A cold-shock protein from Alphaproteobacteria poses a problem of mixed chemistry. Its site combines short strands, charged side chains and a glycine-rich loop with exposed backbone, so a binder must bury surface while compensating polar groups for the water they lose.

Target sequence: MTHYGKIHSYDTGKGSGMITPEKGGDALAFSKADLKGDAAEPKQGQRFGYETKQVSGAKPQATNLEPQKA

The binder is a 115-residue nanobody, starting from this sequence: QVQLVESGGALVQPGGSLRLSCAASGFTFEDYFERWYRQAPGKEREWVAGMWSGDGDTSYEDSVKGRFTISRDDARNTVYLQMNSLKPEDTAVYYCNVGGRRSYWGQGTQVTVSS

Predicted starting complex, target first:
Amino acid sequence: MTHYGKIHSYDTGKGSGMITPEKGGDALAFSKADLKGDAAEPKQGQRFGYETKQVSGAKPQATNLEPQKA
Amino acid sequence: QVQLVESGGALVQPGGSLRLSCAASGFTFEDYFERWYRQAPGKEREWVAGMWSGDGDTSYEDSVKGRFTISRDDARNTVYLQMNSLKPEDTAVYYCNVGGRRSYWGQGTQVTVSS
């Protein structure tokens, strides 16, 4: 199921970031591997579609991140 | 400490208008979503509208699109929900929610639409 949100932060050095869902909840973590294709490096405030993945013993994370057109 | 206080809920007739306010205090954060939710009796809380603080990008639940408008007054640190063409099914407790990394909830304000 596809959700939408805005990039909260991205750390180029670690290859990880946070995305804030538009429809509530805390920001979700993602890694560079979770970015679809060769998408450009995420920037704060950029709108992405994403899916959630459950990580055993941890909060859900975002995956299959795809930038959305303006 | 972050606090959100909703106000402006009232009893209005169908077709009427109402503006809700959400005053925020105790925080200045990076960019975040500002959101409105509502909960009718016996139903789960549902998302109504949202706005990204960084660029003002807005989104709405389909049933309120064209009738409700979310906006912000930066000087007052207050978020508004303008509700026009109100219907009985808009009756609910309306909640303000804001969040970047973590999210926070207000206590709610009651809106009743009845003839």

All structures and binding outcomes here come from computational prediction, not measurement. Numbering runs sequentially along each chain, without an antibody scheme. Every change is made to the incumbent, the best binder so far, and judged against it.

## Design 1

Binder Trp52, in CDR2, lies against target Lys6, Thr20 and Gly45. In CDR3, Arg101 rests on target His8 and pairs backbones with target Ala27. Would Trp52Glu + Arg101Trp give a better binder?

No, a far worse one is predicted, with no reliable placement on the target. Losing the aromatic face at 52 may matter, but the two changes cannot be separated.

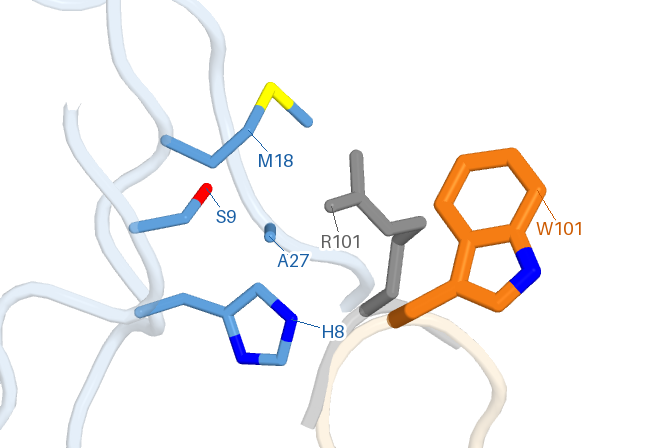
Arg101Trp overlaid on the incumbent's pose, with the old side chain gray, the new one orange, and target His8, Ser9, Met18 and Ala27 blue. In every panel, a dashed line is a polar contact in that particular model; only those that persist from model to model count as bonds in the text.

## Design 2

Binder Asp55 forms a salt bridge from CDR2 to target Lys6, while binder Arg101 meets target His8 and Ala27. Can Asp55Pro + Arg101Leu be made without losing binding?

No, binding is expected to drop. The pose is uncertain, though proline cannot keep the salt bridge and might distort the loop.

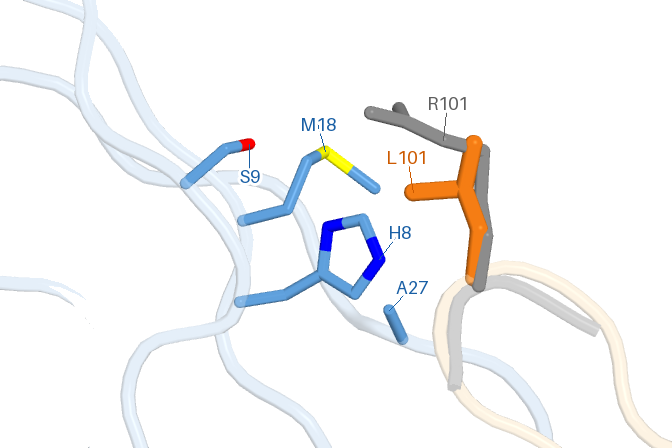
Arg101Leu beside target His8, Ser9, Met18 and Ala27.

## Design 3

In the binder's CDR1, Glu30 touches target His8, as Arg101 does, and Phe33 covers target Gly5, Lys6, Thr20, Pro21 and Glu22. Could Glu30Asp + Phe33Leu + Arg101Leu weaken the interaction?

Yes, the modelled interaction is weaker. All three side chains shrink, but without a dependable structure the cause stays open.

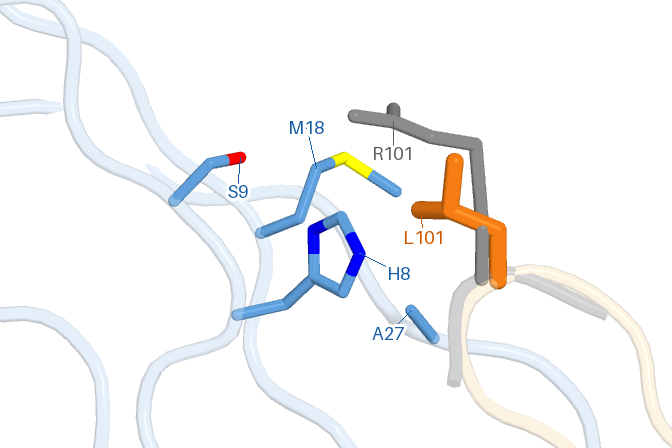
Arg101Leu with target His8, Ser9, Met18 and Ala27.

## Design 4

Binder Asp31 only grazes target His8 and Gln44, and Gly99 in CDR3 scarcely reaches target Thr20, one of the residues under binder Phe33. Is it true that Asp31Phe + Phe33Leu + Gly99Val changes binding very little?

No, predicted binding improves, and this becomes the incumbent. Phe31 spreads over target Lys6, Ile7, His8, Gln44 and Gly45, Val99 meets target Thr20 and Asp26, and Leu33 keeps only target Glu22. The added packing plausibly outweighs what is lost, although this design isolates no single change.

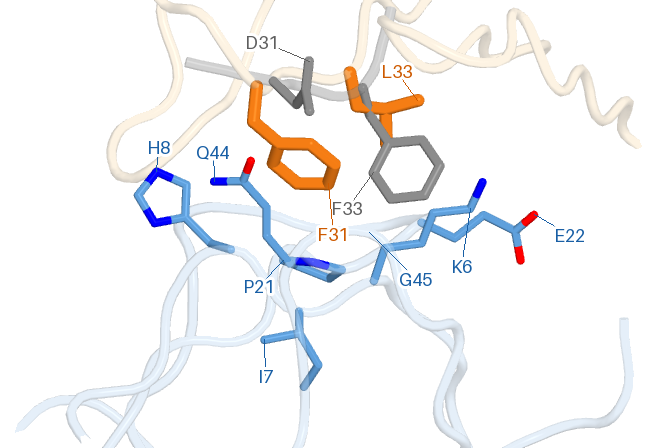
Asp31Phe + Phe33Leu among target Lys6, Ile7, His8, Pro21, Glu22, Gln44 and Gly45.

## Design 5

Binder Asp57 makes CDR2's second salt bridge to target Lys6. Does Asp57Gly belong under stronger, weaker or unchanged?

Weaker, and the predicted loss is large. No trustworthy pose emerges. Glycine removes a charge partner for the lysine and may also loosen the loop.

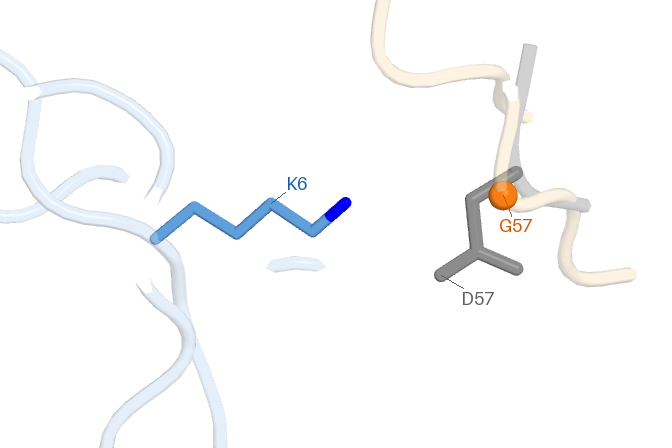
Asp57Gly beside target Lys6.

## Design 6

Binder Phe31 occupies the patch formed by target Lys6, Ile7, His8, Gln44 and Gly45. Would Phe31Asp make a better binder?

No, a much poorer one is predicted, with its position unresolved. This lone reversion shows that the incumbent depends on Phe31, probably because a small, hydrated carboxylate cannot replace the ring's packing.

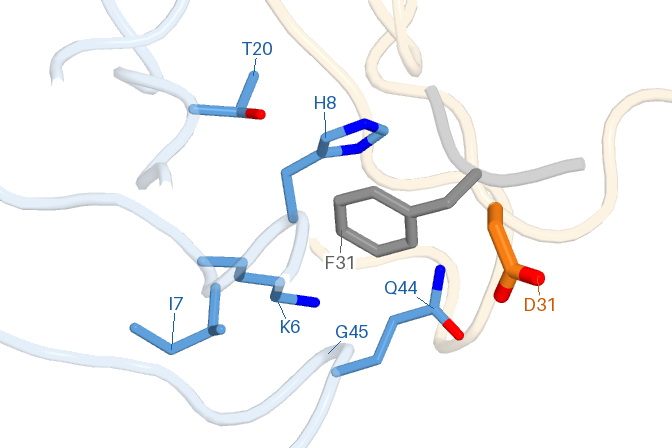
Phe31Asp with target Lys6, Ile7, His8, Gln44 and Gly45.

## Design 7

Binder Phe31 and Arg101 share target His8, Arg101 also contacts target Met18 and Ala27, and binder Leu33 touches target Glu22. Is Phe31Trp + Leu33Phe + Arg101Pro safe for binding?

No, computed binding falls sharply, leaving no credible pose. Proline lacks the amide hydrogen used in backbone pairing, and tryptophan may be oversized, but neither explanation is tested alone.

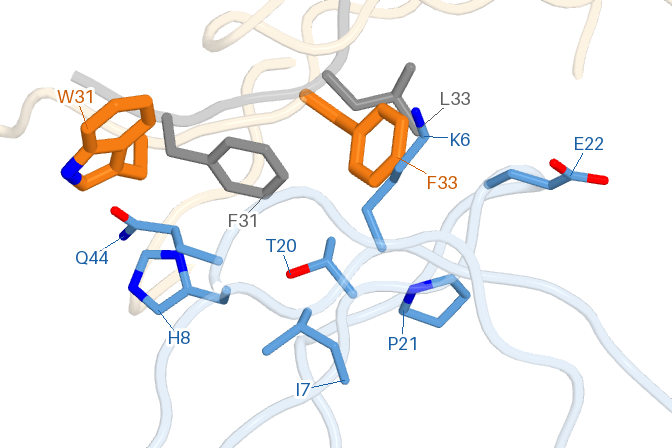
Phe31Trp + Leu33Phe near target Lys6, His8, Thr20, Glu22 and Gln44.

## Design 8

Binder Phe31 and Leu33 present nonpolar surfaces to the target's His8 patch and Glu22, respectively. Could Phe31His + Leu33Lys weaken the interaction?

Yes, severely, according to the prediction. Lysine might seem suited to the glutamate, but no settled pose supports that pairing. Burying two more polar side chains may cost too much.

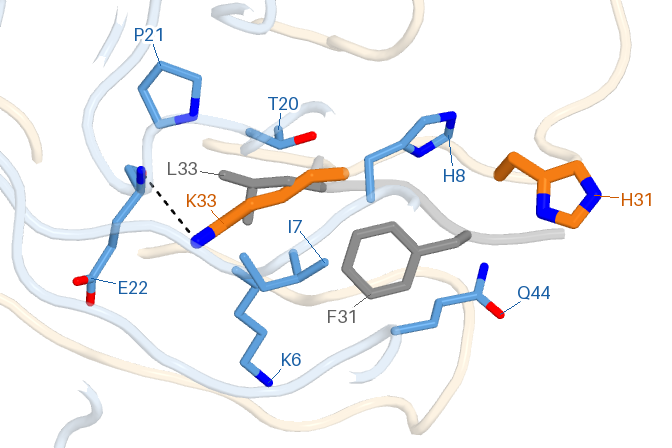
Phe31His + Leu33Lys near target Lys6, His8, Thr20, Glu22 and Gln44.

## Design 9

Binder Phe31 covers the target's His8 patch, while the backbones of binder Ser103 and target residues nearby lie close, with Ser103 hydrogen-bonding to target Asp26. Binder Ser59 brushes target Glu22. Is it true that Phe31Gly + Ser59Thr + Ser103Arg makes little difference?

No, modelled binding deteriorates greatly, and the contacts cannot be assigned. Deleting the ring could be enough, given Phe31Asp, though the other changes may contribute.

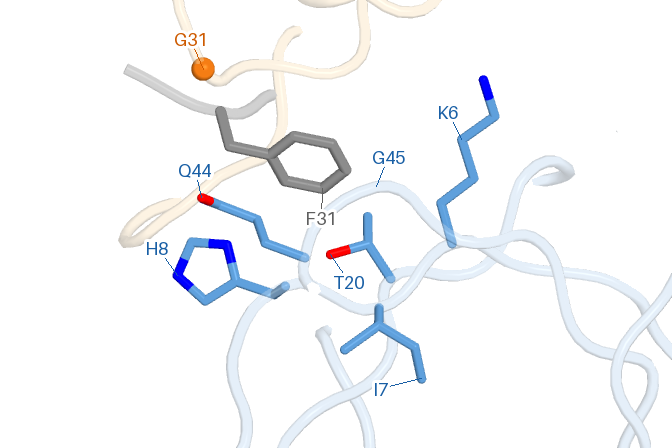
Phe31Gly with target Lys6, Ile7, His8, Gln44 and Gly45.

## Design 10

Binder Asp57 pairs its charge with target Lys6. Should Asp57Phe be classed as stronger, weaker or unchanged?

Far weaker in the prediction, with no convincing pose. Since a ring fares badly here just as glycine does, the missing carboxylate is the likely common cause.

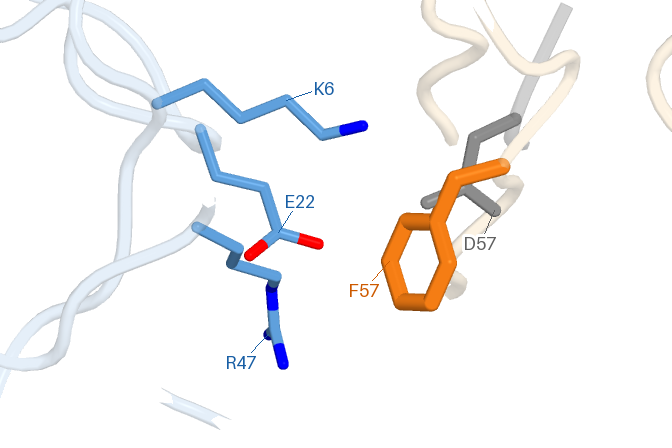
Asp57Phe near target Lys6, Glu22 and Arg47.

## Design 11

Binder Phe31 sits on the target's His8 patch, and binder Gly100 hydrogen-bonds through its backbone to target Thr20. Would Phe31Leu + Gly100Arg improve the binder?

No, it is expected to bind far worse, and its placement is unclear. Leucine lacks the ring's flat face and arginine may crowd CDR3, so either could be responsible.

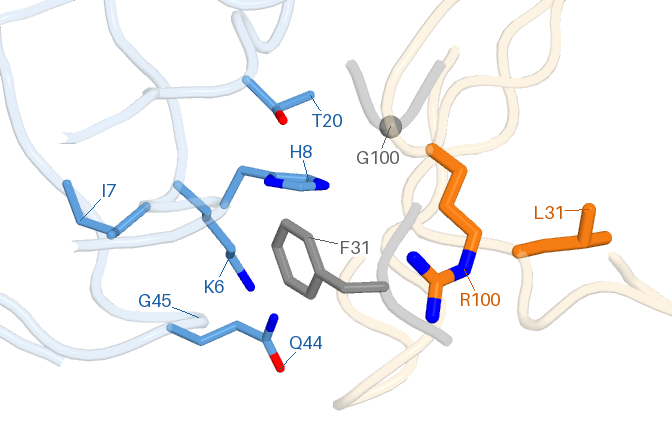
Phe31Leu + Gly100Arg overlaid on the incumbent's pose, near target Lys6, His8, Thr20 and Gln44.

## Design 12

Binder Phe31 spans the target surface from Lys6 to Gln44, and binder Leu33 leans on target Glu22. Can Phe31Asp + Leu33Asn be made without sacrificing binding?

No, a steep drop is predicted. Asp31 hydrogen-bonds to target Gln44, Asn33 only skims target Thr20 and Pro21, and contacts around target Gly24 rearrange. The new hydrogen bond apparently cannot repay the lost packing.

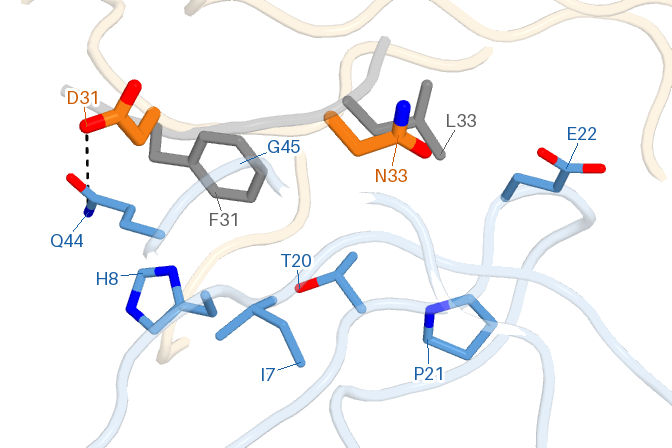
Phe31Asp + Leu33Asn among target His8, Thr20, Pro21, Glu22 and Gln44.

## Design 13

Binder Arg101 lies along target His8 and Met18, with its backbone bonded to that of target Ala27. Could Arg101Met weaken the interaction?

Unlikely; predicted binding strengthens, making this the incumbent. Met101 keeps the same partners, while binder Val99 loses target Asp26, so the contacts do not explain the gain. Perhaps methionine offers similar packing without the cost of partly burying a charge.

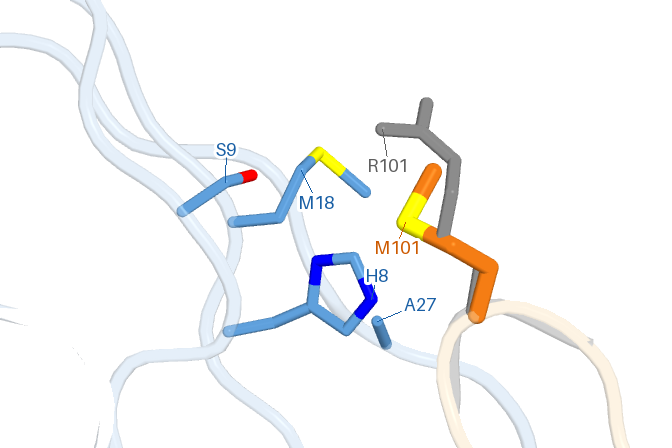
Arg101Met beside target His8, Ser9, Met18 and Ala27.

## Design 14

Binder Phe31 now contacts target Ile7, His8, Gln44 and Gly45. Is it true that Phe31Tyr hardly alters binding?

No, computed binding is much worse. Tyr31 keeps target Gln44 and Gly45 but loses Ile7 and His8, while binder Leu33 gains target Thr20. The added hydroxyl probably keeps the ring from seating fully.

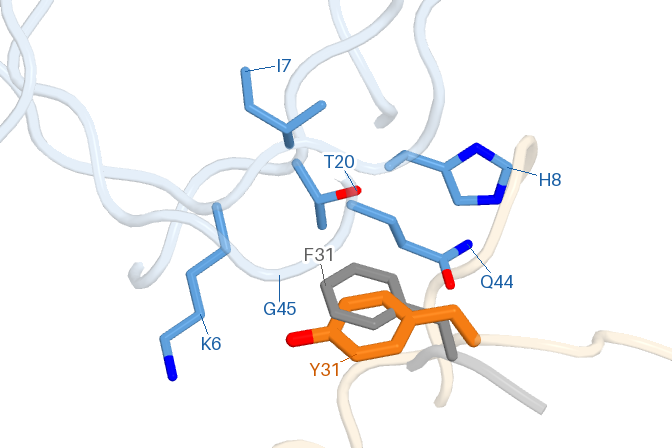
Phe31Tyr with target Ile7, His8, Gln44 and Gly45.

## Design 15

Binder Val99 presses against target Thr20. Where does Val99Gln fall: stronger, weaker or unchanged?

Weaker, by a wide predicted margin. Gln99 makes only glancing contact with target Thr20, Gly25, Asp26 and Ala27, and binder Gly100 loses its hydrogen bond to that threonine. The longer, polar side chain seems to unseat this part of CDR3.

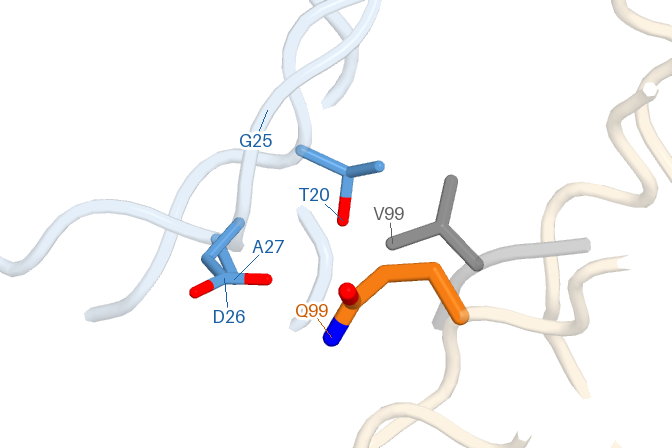
Val99Gln near target Thr20, Gly25, Asp26 and Ala27.

## Design 16

Binder Val99 rests on target Thr20, and binder Met101 engages target His8, Met18 and Ala27. Would Val99Ala + Met101Leu yield a better binder?

No, the prediction is a far worse one. Leu101 preserves methionine's contacts, whereas Ala99 hardly reaches target Thr20 and Gly25. That points toward the loss of valine's methyl groups, without proving it.

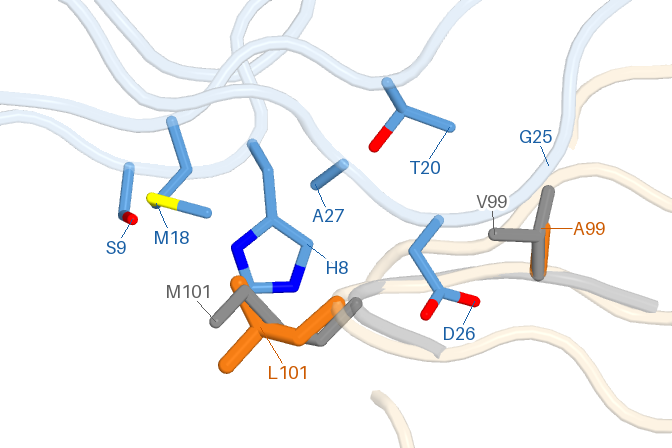
Val99Ala + Met101Leu among target His8, Met18, Thr20, Gly25 and Ala27.

## Design 17

Binder Glu30 has no persistent target contact in the incumbent. Can Glu30Asp be made without losing binding?

Yes, binding is expected to hold about steady, and the incumbent stays. Asp30 also finds no lasting partner, which probably explains the indifference.

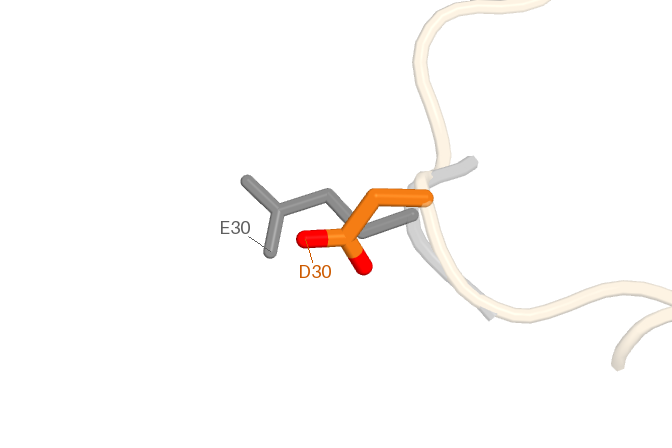
Glu30Asp, with no target residue close enough to draw.

## Design 18

Binder Gly100 bonds through its backbone to target Thr20, while binder Met101 lies on target His8 and Met18. Could Gly100Ser + Met101Leu weaken the interaction?

Unlikely; it is predicted to strengthen, and both changes are kept. Ser100 retains the backbone bond and adds a hydrogen bond to target His8. Leu101 keeps the packing and the backbone pairing with target Ala27, and binder Ser103 gains a hydrogen bond to target Asp26. The added polar contacts plausibly help, though neither change is tested alone.

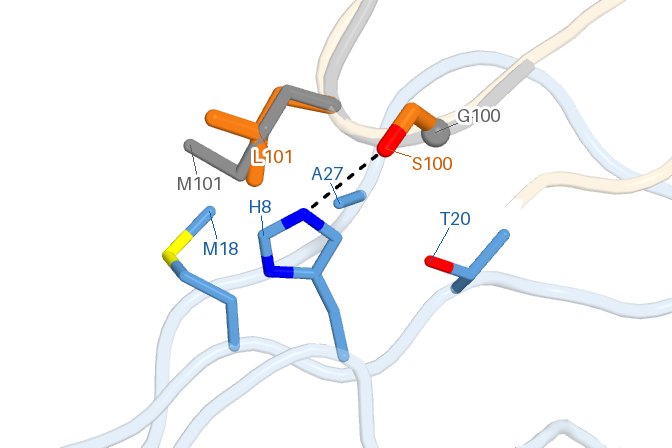
Gly100Ser + Met101Leu beside target His8, Met18, Thr20 and Ala27.

## What the target wants

Design 18 is the overall best and is predicted to bind far better than the start. It carries Asp31Phe + Phe33Leu + Gly99Val + Gly100Ser + Arg101Leu.

Final sequence: QVQLVESGGALVQPGGSLRLSCAASGFTFEFYLERWYRQAPGKEREWVAGMWSGDGDTSYEDSVKGRFTISRDDARNTVYLQMNSLKPEDTAVYYCNVVSLRSYWGQGTQVTVSS

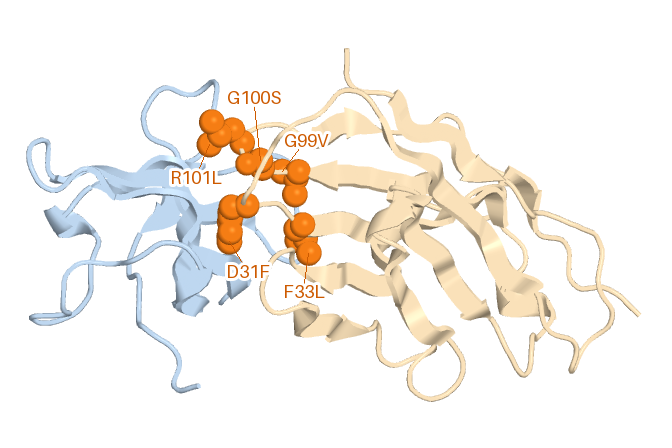
The final complex, with the target pale blue, the binder pale orange and side chains that differ from the start as orange spheres.

The predictions favor closely fitted nonpolar side chains on the binder: phenylalanine at 31 over the target's Ile7, His8 and Gln44, valine at 99 against target Thr20, and methionine or leucine at 101 along target His8 and Met18. Leucine improves on methionine there only in company with serine at 100, which reaches target His8. Leu33 is carried along, but its own contribution is unknown.

Polar contacts surround this packing. Binder Asp55 and Asp57 pair with target Lys6, with the evidence clearest for Asp57. Binder Arg35 and Tyr37, never varied, hydrogen-bond to the target backbone around Gly24, and binder Ser103 holds target Asp26. Position 30 accepts either acid. The predictions argue against removing the charge at 57, trading Val99 for something smaller or longer and polar, and replacing Phe31, even with tyrosine.